Target, a YCII-related domain-containing protein from Micrococcales: MKYMLLIHVNQPSWDALTQEDMTRLQQAHHDAITELTASGELIETNVLGVDGSKVVRTRGGAPLVTDGPFTEGKEIAGGYYMLDCEGMTRATAIAARFVEAEFSPIDVRRVGPEDSHEHHE

Starting design, a 94-residue minibinder: DEEEEDEEELEEIRERMFELADKLTEMAFMLFLTMRLMFRLRRLIEKDDKNREKYEREYERLKEEWEELAEEHEEIQEKWREAFEEMRELKRRQ

Here is the predicted structure of the unmutated complex.
């Protein structure tokens, strides 16, 4: 089953990261990418840019385009993982390993349909 | 036999993917560090009229660096994806 892990950051927490925190953060991502590559669970991972991003709404049938990125409170999406793994328990266990989860939420979402092993039908 | 050759080929692909994964991690971290600096500058540009022009020039410099790093990261990720598809194709033959 496919899962998206959407990793957020926020400015106050980002400013407060020590060199030790940055080392831990880098190591956690390195370990995850290496292990998920070995297991075949990693589909893709990337960093989301902030420059030139836009937020689009419609108002009275007309587009309203403002500068981004979109935030919820202070949270900004900074990166993602796409996984092919056994299920939500595995996906959340992977997400919990990232140092970012100590400061900002990681949104874990199933992508597409749930895997069905039996024909019902 | 054919199964022994396939297993040896799979191991070579895995080794290549690990090398690419190491590079991907390094590049992603460099992108993260650059983005962190750009975020800080964006905030300063909004709040500090006295130094705004200086911060804007630095922001544009970091943006160019980020774009170059992102291109390199994408090239490495494409190679990783190609190796992954090779591995899946071999497993299908088994």
């Amino acid at each position: 089953m496919k899962y998206m892990l959407l990793i957020h950051v926020n400015q106050p927490s980002w400013d407060a990261l020590t060199q030790e925190d940055m080392t831990r953060l880098q190591q956690a991502h390195h370990d995850a990418i290496t292990e998920l590559t070995a297991s075949g669970e990693l589909i893709e991972t990337n960093v989301l840019g902030v420059d030139g991003s836009k937020v689009v709404r419609t108002r009275g049938g007309a587009p309203l385009v403002t500068d981004g990125p979109f935030t919820e409170g202070k949270e900004i999406a900074g990166g993602y993982y796409m996984l092919d793994c056994e299920g939500m328990t595995r996906a959340t266990a992977i997400a919990a390993r990232f140092v970012e989860a100590e400061f900002s939420p990681i949104d874990v979402r199933r992508v597409g349909p749930e895997d069905s092993h039996e024909h019902h039908e | 036999d054919e199964e022994e050759e396939d297993e040896e080929e799979l191991e070579e692909i895995r080794e290549r993917m690990f090398e690419l994964a190491d590079k991907l991690t390094e590049m992603a971290f460099m992108l993260f560090l650059t983005m962190r600096l750009m975020f800080r500058l964006r905030r300063l540009i909004e709040k500090d009229d006295k130094n705004r022009e200086k911060y804007e020039r630095e922001y544009e410099r970091l943006k160019e660096e980020w774009e170059e790093l992102a291109e390199e990261h994408e090239e490495i990720q494409e190679k990783w994806r190609e190796a992954f598809e090779e591995m899946r194709e071999l497993k299908r033959r088994q």

All structures and outcomes described here were predicted by computation, and none was measured experimentally.

## Mutant 1: T25D

After T25D, predicted affinity was about level with that of the starting design. In the binder's first helix, Thr25 had rested against target His30. Aspartate hydrogen-bonded to that histidine and reached target Ile33, but binder Asp22 lost its own bond to His30. The gain and loss may have cancelled, and the change was not kept.

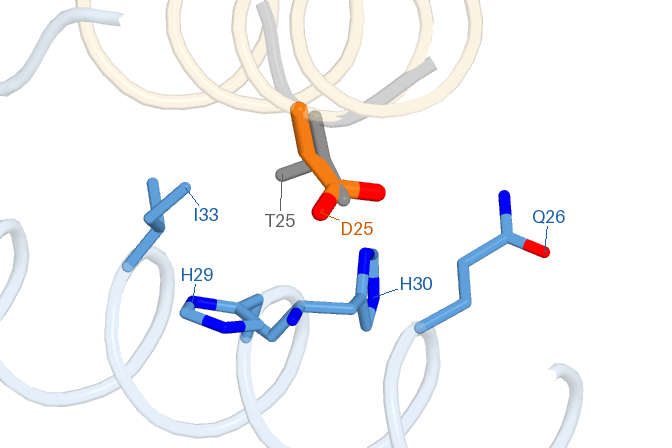
T25D near target His30 and Ile33, with the old side chain gray, the new one orange and target residues blue. These views use one predicted model apiece and draw its polar contacts as dashes; the discussion ignores those that don't recur across predictions.

## Mutant 2: F18L+F39Y

The F18L+F39Y mutant showed essentially unchanged binding in the model. In the first helix, Leu18 retained phenylalanine's contacts with target Thr34 and Thr37 but not Ala38. Tyr39 kept an aromatic ring against target Trp14, Val50 and Ile76 and added Gln11. Both changes largely conserved the nonpolar packing, and neither was adopted.

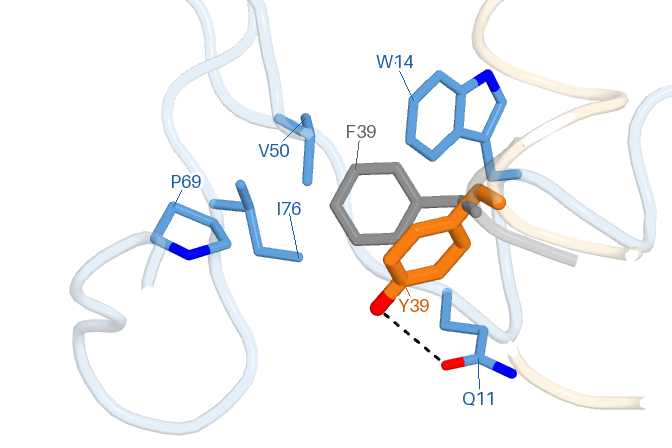
F39Y among target Gln11, Trp14, Val50 and Ile76.

## Mutant 3: A70K+Q77N

With A70K+Q77N, the predicted interaction was greatly strengthened. Ala70, in the binder's second helix, had made no lasting contact, whereas the long lysine hydrogen-bonded to target Asn46 and the backbone of Val47. Asn77 preserved glutamine's bond to the target Thr45 backbone, and binder Glu74 gained one to Asn46. This polar network along a target strand plausibly explained the gain, though neither change was tested alone. The mutant became the best design so far.

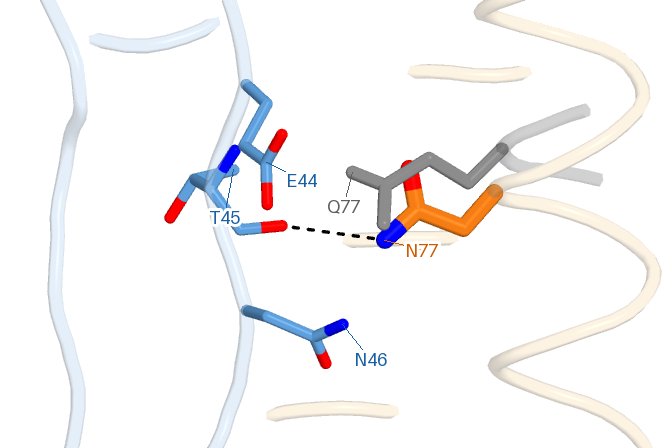
Q77N beside target Glu44, Thr45 and Asn46.

## Mutant 4: K70V+E74Q

For K70V+E74Q, the model indicated severely impaired binding. Valine, short and unable to donate a side-chain hydrogen bond, lost lysine's links to target Asn46 and Val47. Gln74 likewise failed to hold Asn46. The result supported the value of this network without separating the two positions, and the mutant was discarded.

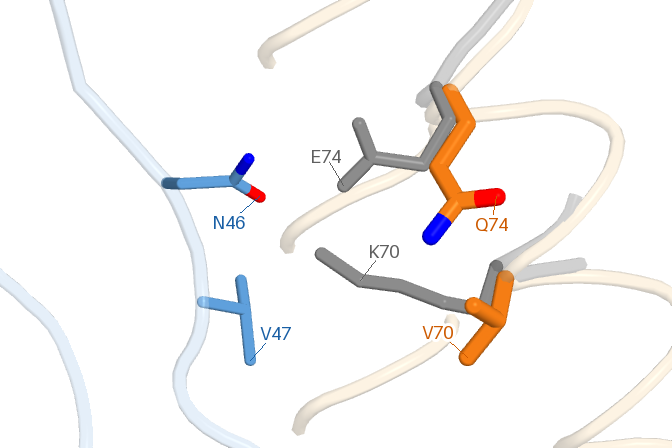
K70V+E74Q opposite target Asn46 and Val47.

## Mutant 5: A21L+F84Y

A21L+F84Y was predicted to lower affinity and was rejected. In the first helix, Leu21 pressed against target Ile33 and Thr37, where alanine had only grazed Ile33. In the second, Tyr84 remained as loosely engaged near target Leu42 as phenylalanine had been. Binder Asn77 lost its bond to target Thr45, so the added bulk may have shifted the fit.

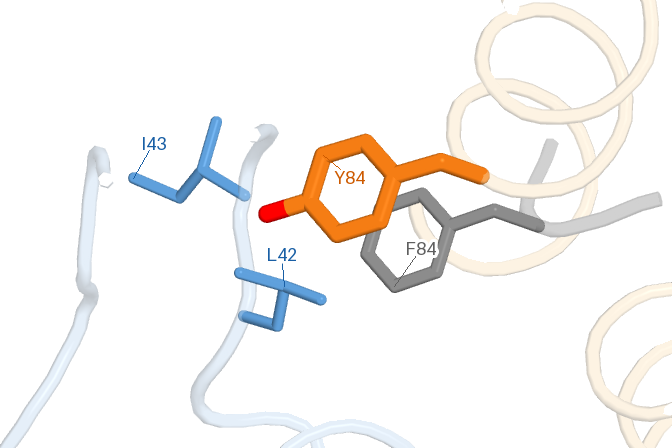
F84Y near target Leu42 and Ile43.

## Mutant 6: F18L

After F18L alone, computed affinity matched that of the best design so far. Leucine covered the same target helix residues as phenylalanine: Thr34, Thr37 and Ala38. This patch apparently needed no aromatic ring, but with nothing gained, Phe18 stayed.

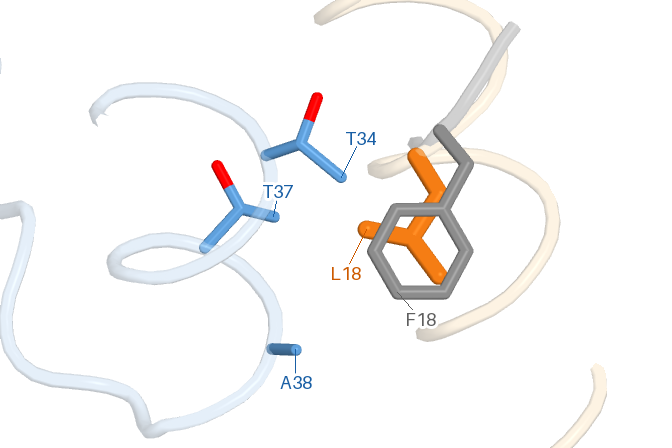
F18L facing target Thr34, Thr37 and Ala38.

## Mutant 7: F29L+Y59L

The F29L+Y59L mutant showed sharply reduced predicted binding and was dropped. Binder Phe29 had spanned target Met22, Leu25 and Gln26, while the smaller leucine reached only Gln26. In the second helix, Leu59 lost both tyrosine's packing and its hydrogen bond with target Asp51. Binder Glu74 also released target Asn46. Removing either ring, or both, could have been responsible.

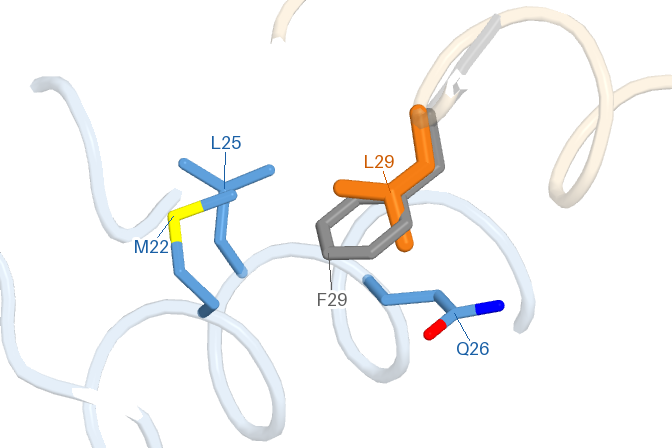
F29L beside target Met22, Leu25 and Gln26.

## Mutant 8: F39E

With F39E, the predicted interaction was greatly weakened, and the change was rejected. Binder Phe39 had lain against target Trp14 and Val50. The model could not place the mutant reliably, so its contacts were unknown. A carboxylate is costly to strip of water and probably suited this hydrophobic patch poorly, whereas tyrosine had been tolerated in mutant 2.

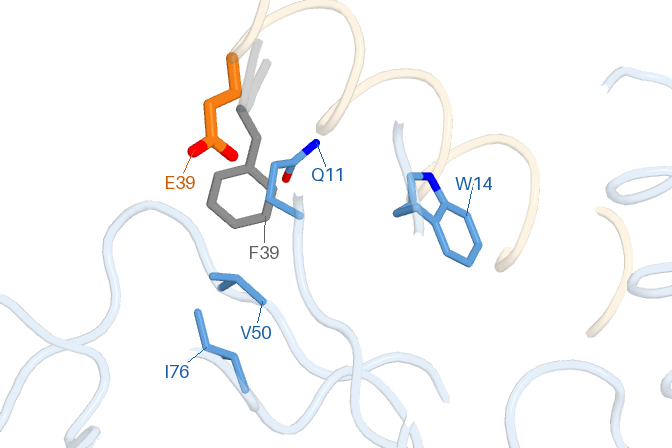
F39E with target Gln11, Trp14, Val50 and Ile76.

## Mutant 9: F18L+L31K

For F18L+L31K, the model indicated impaired binding, and neither change was kept. Leu18 now touched only target Thr37. Lys31, in the first helix, maintained leucine's contact with target Val47 and bonded to Asn46, while binder Lys70 lost its bond to that asparagine. Since F18L alone had been neutral, suspicion fell on Lys31, which may have competed with Lys70 and brought charge to a nonpolar contact.

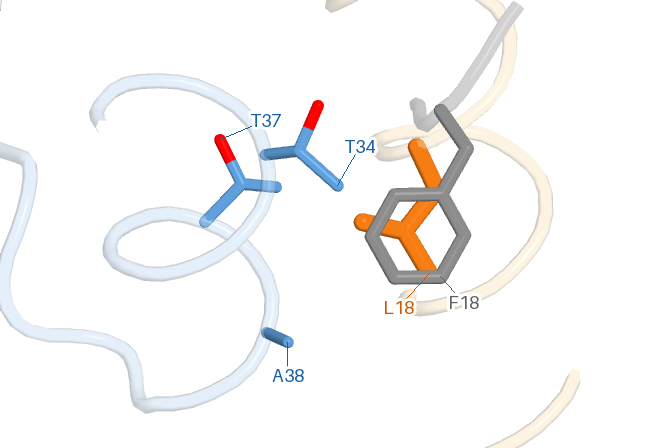
F18L alongside target Thr34, Thr37 and Ala38.

## Mutant 10: M17T+R36L

M17T+R36L was predicted to lower affinity substantially and was discarded. In the first helix, the short Thr17 scarcely reached target Thr37, which methionine had covered. Arg36 had lain along target Trp14 and Met22 while hydrogen-bonding to the Trp14 backbone; leucine kept only the packing against Trp14. Losing arginine's combined reach and polarity was a plausible cause, though not an isolated one.

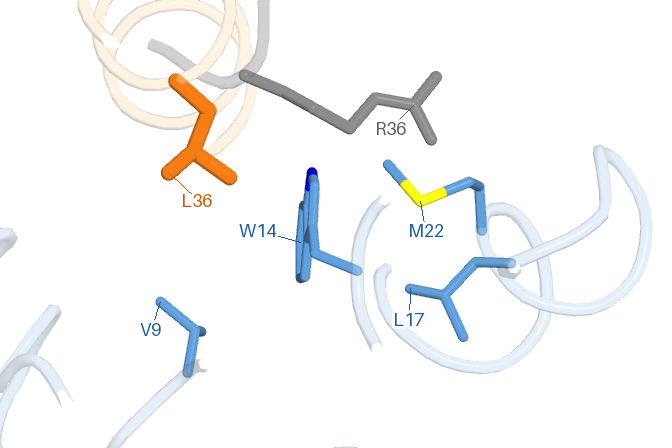
R36L near target Trp14, Leu17 and Met22.

## Mutant 11: F84R

After F84R, the binder showed a gain in predicted affinity. Late in the second helix, phenylalanine had merely brushed target Leu42. Arginine hydrogen-bonded to the Leu42 backbone and lay against Ile43. This site, with its accessible backbone, seemed to suit a polar side chain better than a loosely packed ring. The mutant became the best design so far.

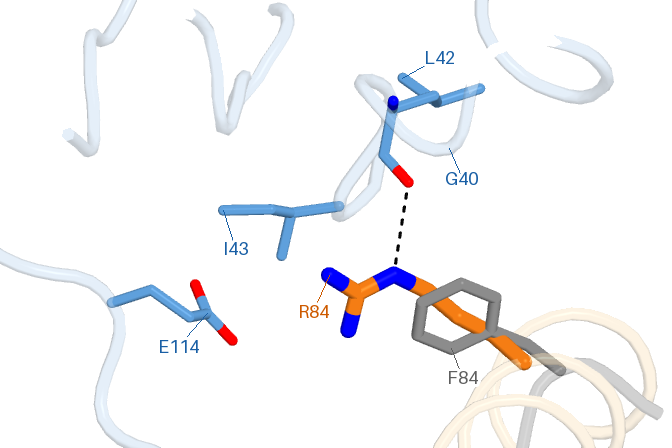
F84R beside target Gly40, Leu42 and Ile43.

## Mutant 12: R84D+E85K

The R84D+E85K mutant showed roughly unchanged predicted binding and was not adopted. Asp84 gave up arginine's contacts with target Leu42 and Ile43, and binder position 85 remained disengaged. New hydrogen bonds, from binder Trp80 to target Thr37 and binder Arg88 to the target Gly40 backbone, may have compensated. Arg84's own contacts therefore appeared replaceable.

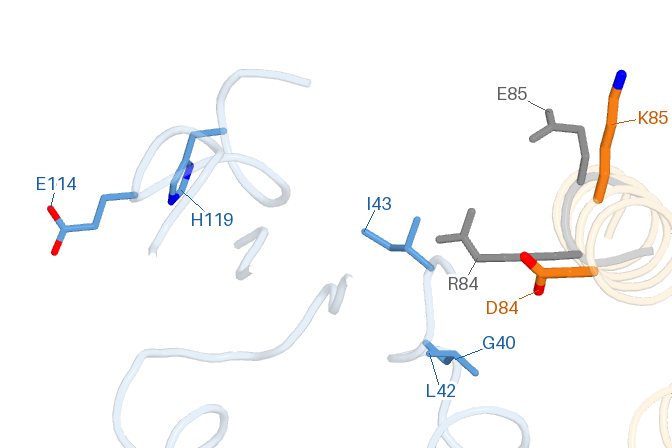
R84D+E85K near target Gly40, Leu42 and Ile43.

## Mutant 13: T25A+M35L

With T25A+M35L, the modelled interaction was preserved. In the first helix, Ala25 still met target His30 and added Ile33, while Leu35 took over methionine's hydrophobic contacts with target Trp14 and Val50. Nearby, binder Ala21 gained contact with target Thr37 as Phe18 lost it. Packing seemed merely redistributed, and the pair was set aside.

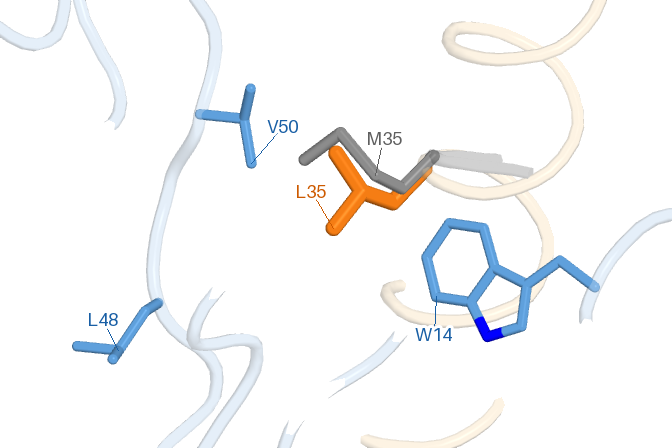
M35L with target Trp14, Leu48 and Val50.

## Mutant 14: T25Q+H73T

For T25Q+H73T, the model indicated largely unaltered binding, and neither change was retained. Gln25 lay against target His30 and Ile33, although binder Asp22 lost its bond to His30. In the second helix, the shorter Thr73 nearly lost histidine's contact with target Asn46. Neither original side chain appeared essential.

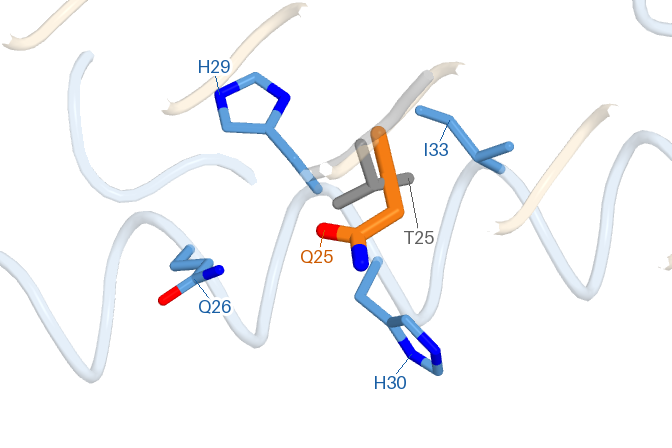
T25Q near target His30 and Ile33.

## Mutant 15: M17L+R88K

M17L+R88K was predicted to preserve affinity and was not carried forward. Leu17 covered target Thr37 as methionine had, consistent with a site that accepts either nonpolar chain. Near the binder's C-terminus, Arg88 had only skimmed target Asp115 and Ser116, so lysine's lack of contact probably cost little.

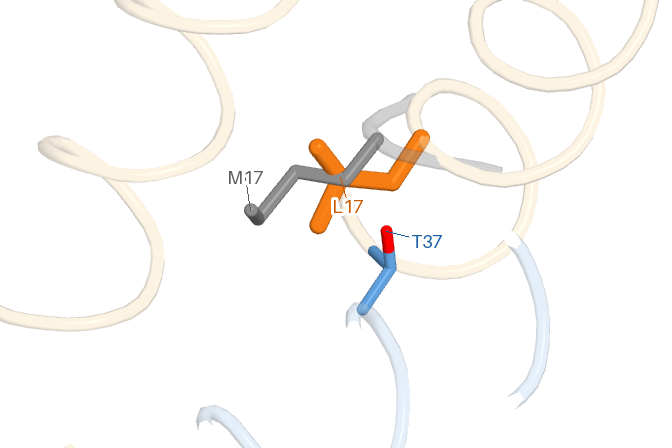
M17L facing target Thr37.

## Mutant 16: A28V+Y59F

After A28V+Y59F, computed affinity remained near that of the best design so far, which stayed in place. In the first helix, valine firmed up alanine's marginal contact with target Val47. Phe59 lost tyrosine's hydrogen bond to target Asp51 but still lay against it. Compared with mutant 7, this suggested that the ring mattered more than the hydroxyl, although both mutants carried another change.

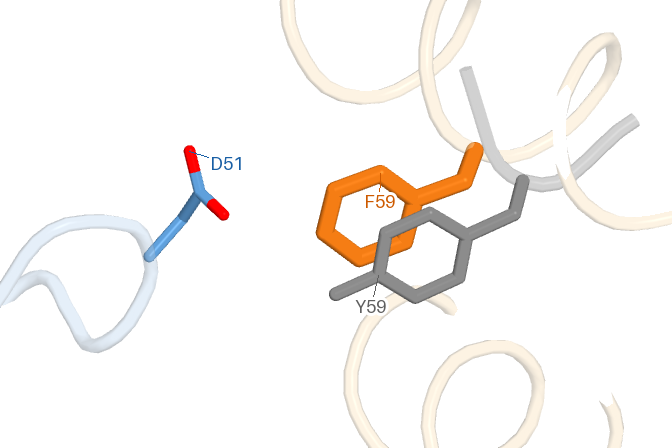
Y59F beside target Asp51.

## Mutant 17: T25A+W80Y

The T25A+W80Y mutant showed improved predicted binding and became the best design so far. Ala25 maintained contact with target His30. In the second helix, Tyr80 kept tryptophan's packing against target Thr37 and Leu42, lost Ile43, and hydrogen-bonded to Thr37. Binder Arg84 also gained a bond to the target Gly40 backbone. The slimmer ring may have fitted better, but neither change was isolated, and Trp80 had bonded to Thr37 in mutants 12 and 13 without a net gain.

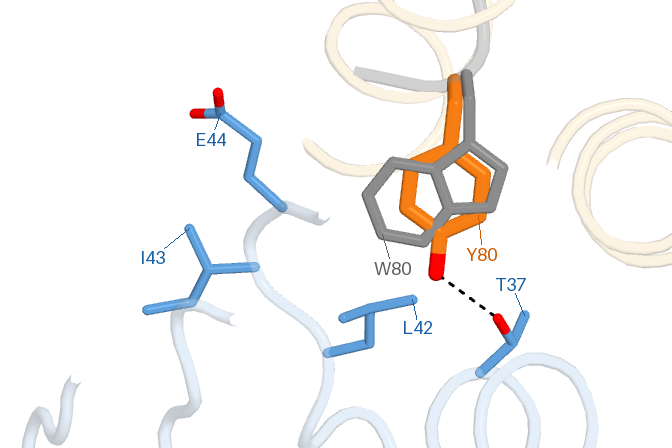
W80Y among target Thr37, Leu42 and Ile43.

## Mutant 18: F18L+W66F

With F18L+W66F, the predicted interaction was about as strong as before, and neither change was kept. Leu18 reproduced phenylalanine's contacts with target Thr37 and Ala38. In the second helix, Phe66 only grazed target Gly49, which tryptophan had covered, suggesting that this contact contributed little.

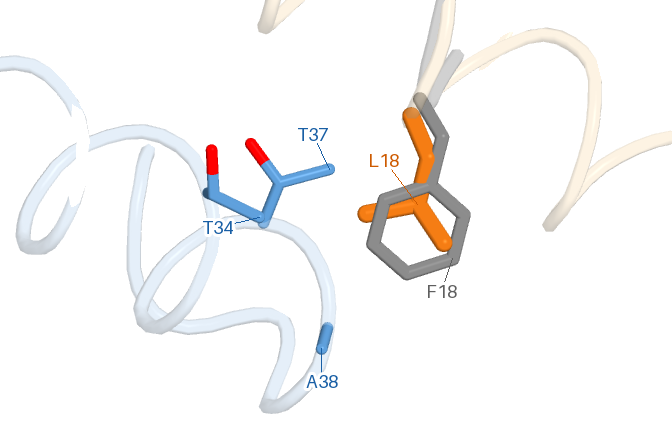
F18L against target Thr34, Thr37 and Ala38.

## The final design

The best design overall was mutant 17, carrying T25A+A70K+Q77N+W80Y+F84R. Its interface was modelled with confidence, and it was predicted to bind far better than the starting design.

Final sequence: DEEEEDEEELEEIRERMFELADKLAEMAFMLFLTMRLMFRLRRLIEKDDKNREKYEREYERLKEEWEELKEEHEEINEKYREAREEMRELKRRQ

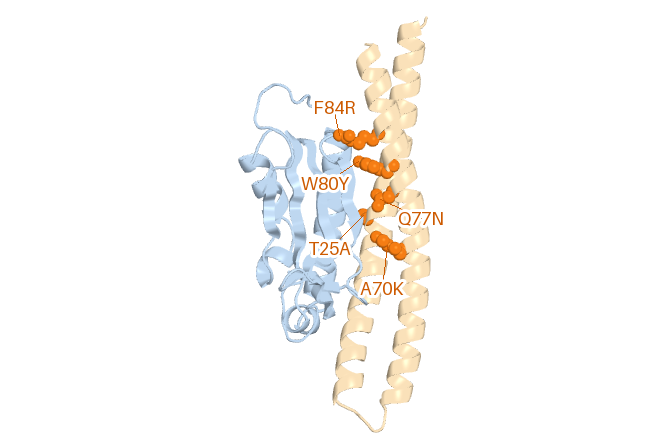
The final complex, with the target pale blue, the binder pale orange and side chains that differ from the start as orange spheres.

On the binder's first helix, the predictions favored hydrophobic side chains over the target's Trp14, Met22, Leu25, Val47 and Val50: an aromatic ring at 39, phenylalanine at 29 and 32, and leucine at 31. Arg36 supplied both packing and backbone hydrogen bonds. Positions 17, 18 and 35 accepted leucine, and 25 tolerated varied chemistry.

On the second helix, they favored polar partners for target Thr45, Asn46 and the Val47 backbone, supplied by Lys70, Glu74 and Asn77. They also favored a ring at 59 beside target Asp51, tyrosine at 80 against target Thr37, and a polar residue such as arginine at 84. Much of this evidence came from paired changes.

The clearest thing to avoid was a charge in a nonpolar contact, as with Glu39 and probably Lys31. Predicted binding also fell in mutants that dismantled the network around target Asn46, put leucine at binder positions 29 and 59, shortened 17 and 36, or enlarged 21 and 84.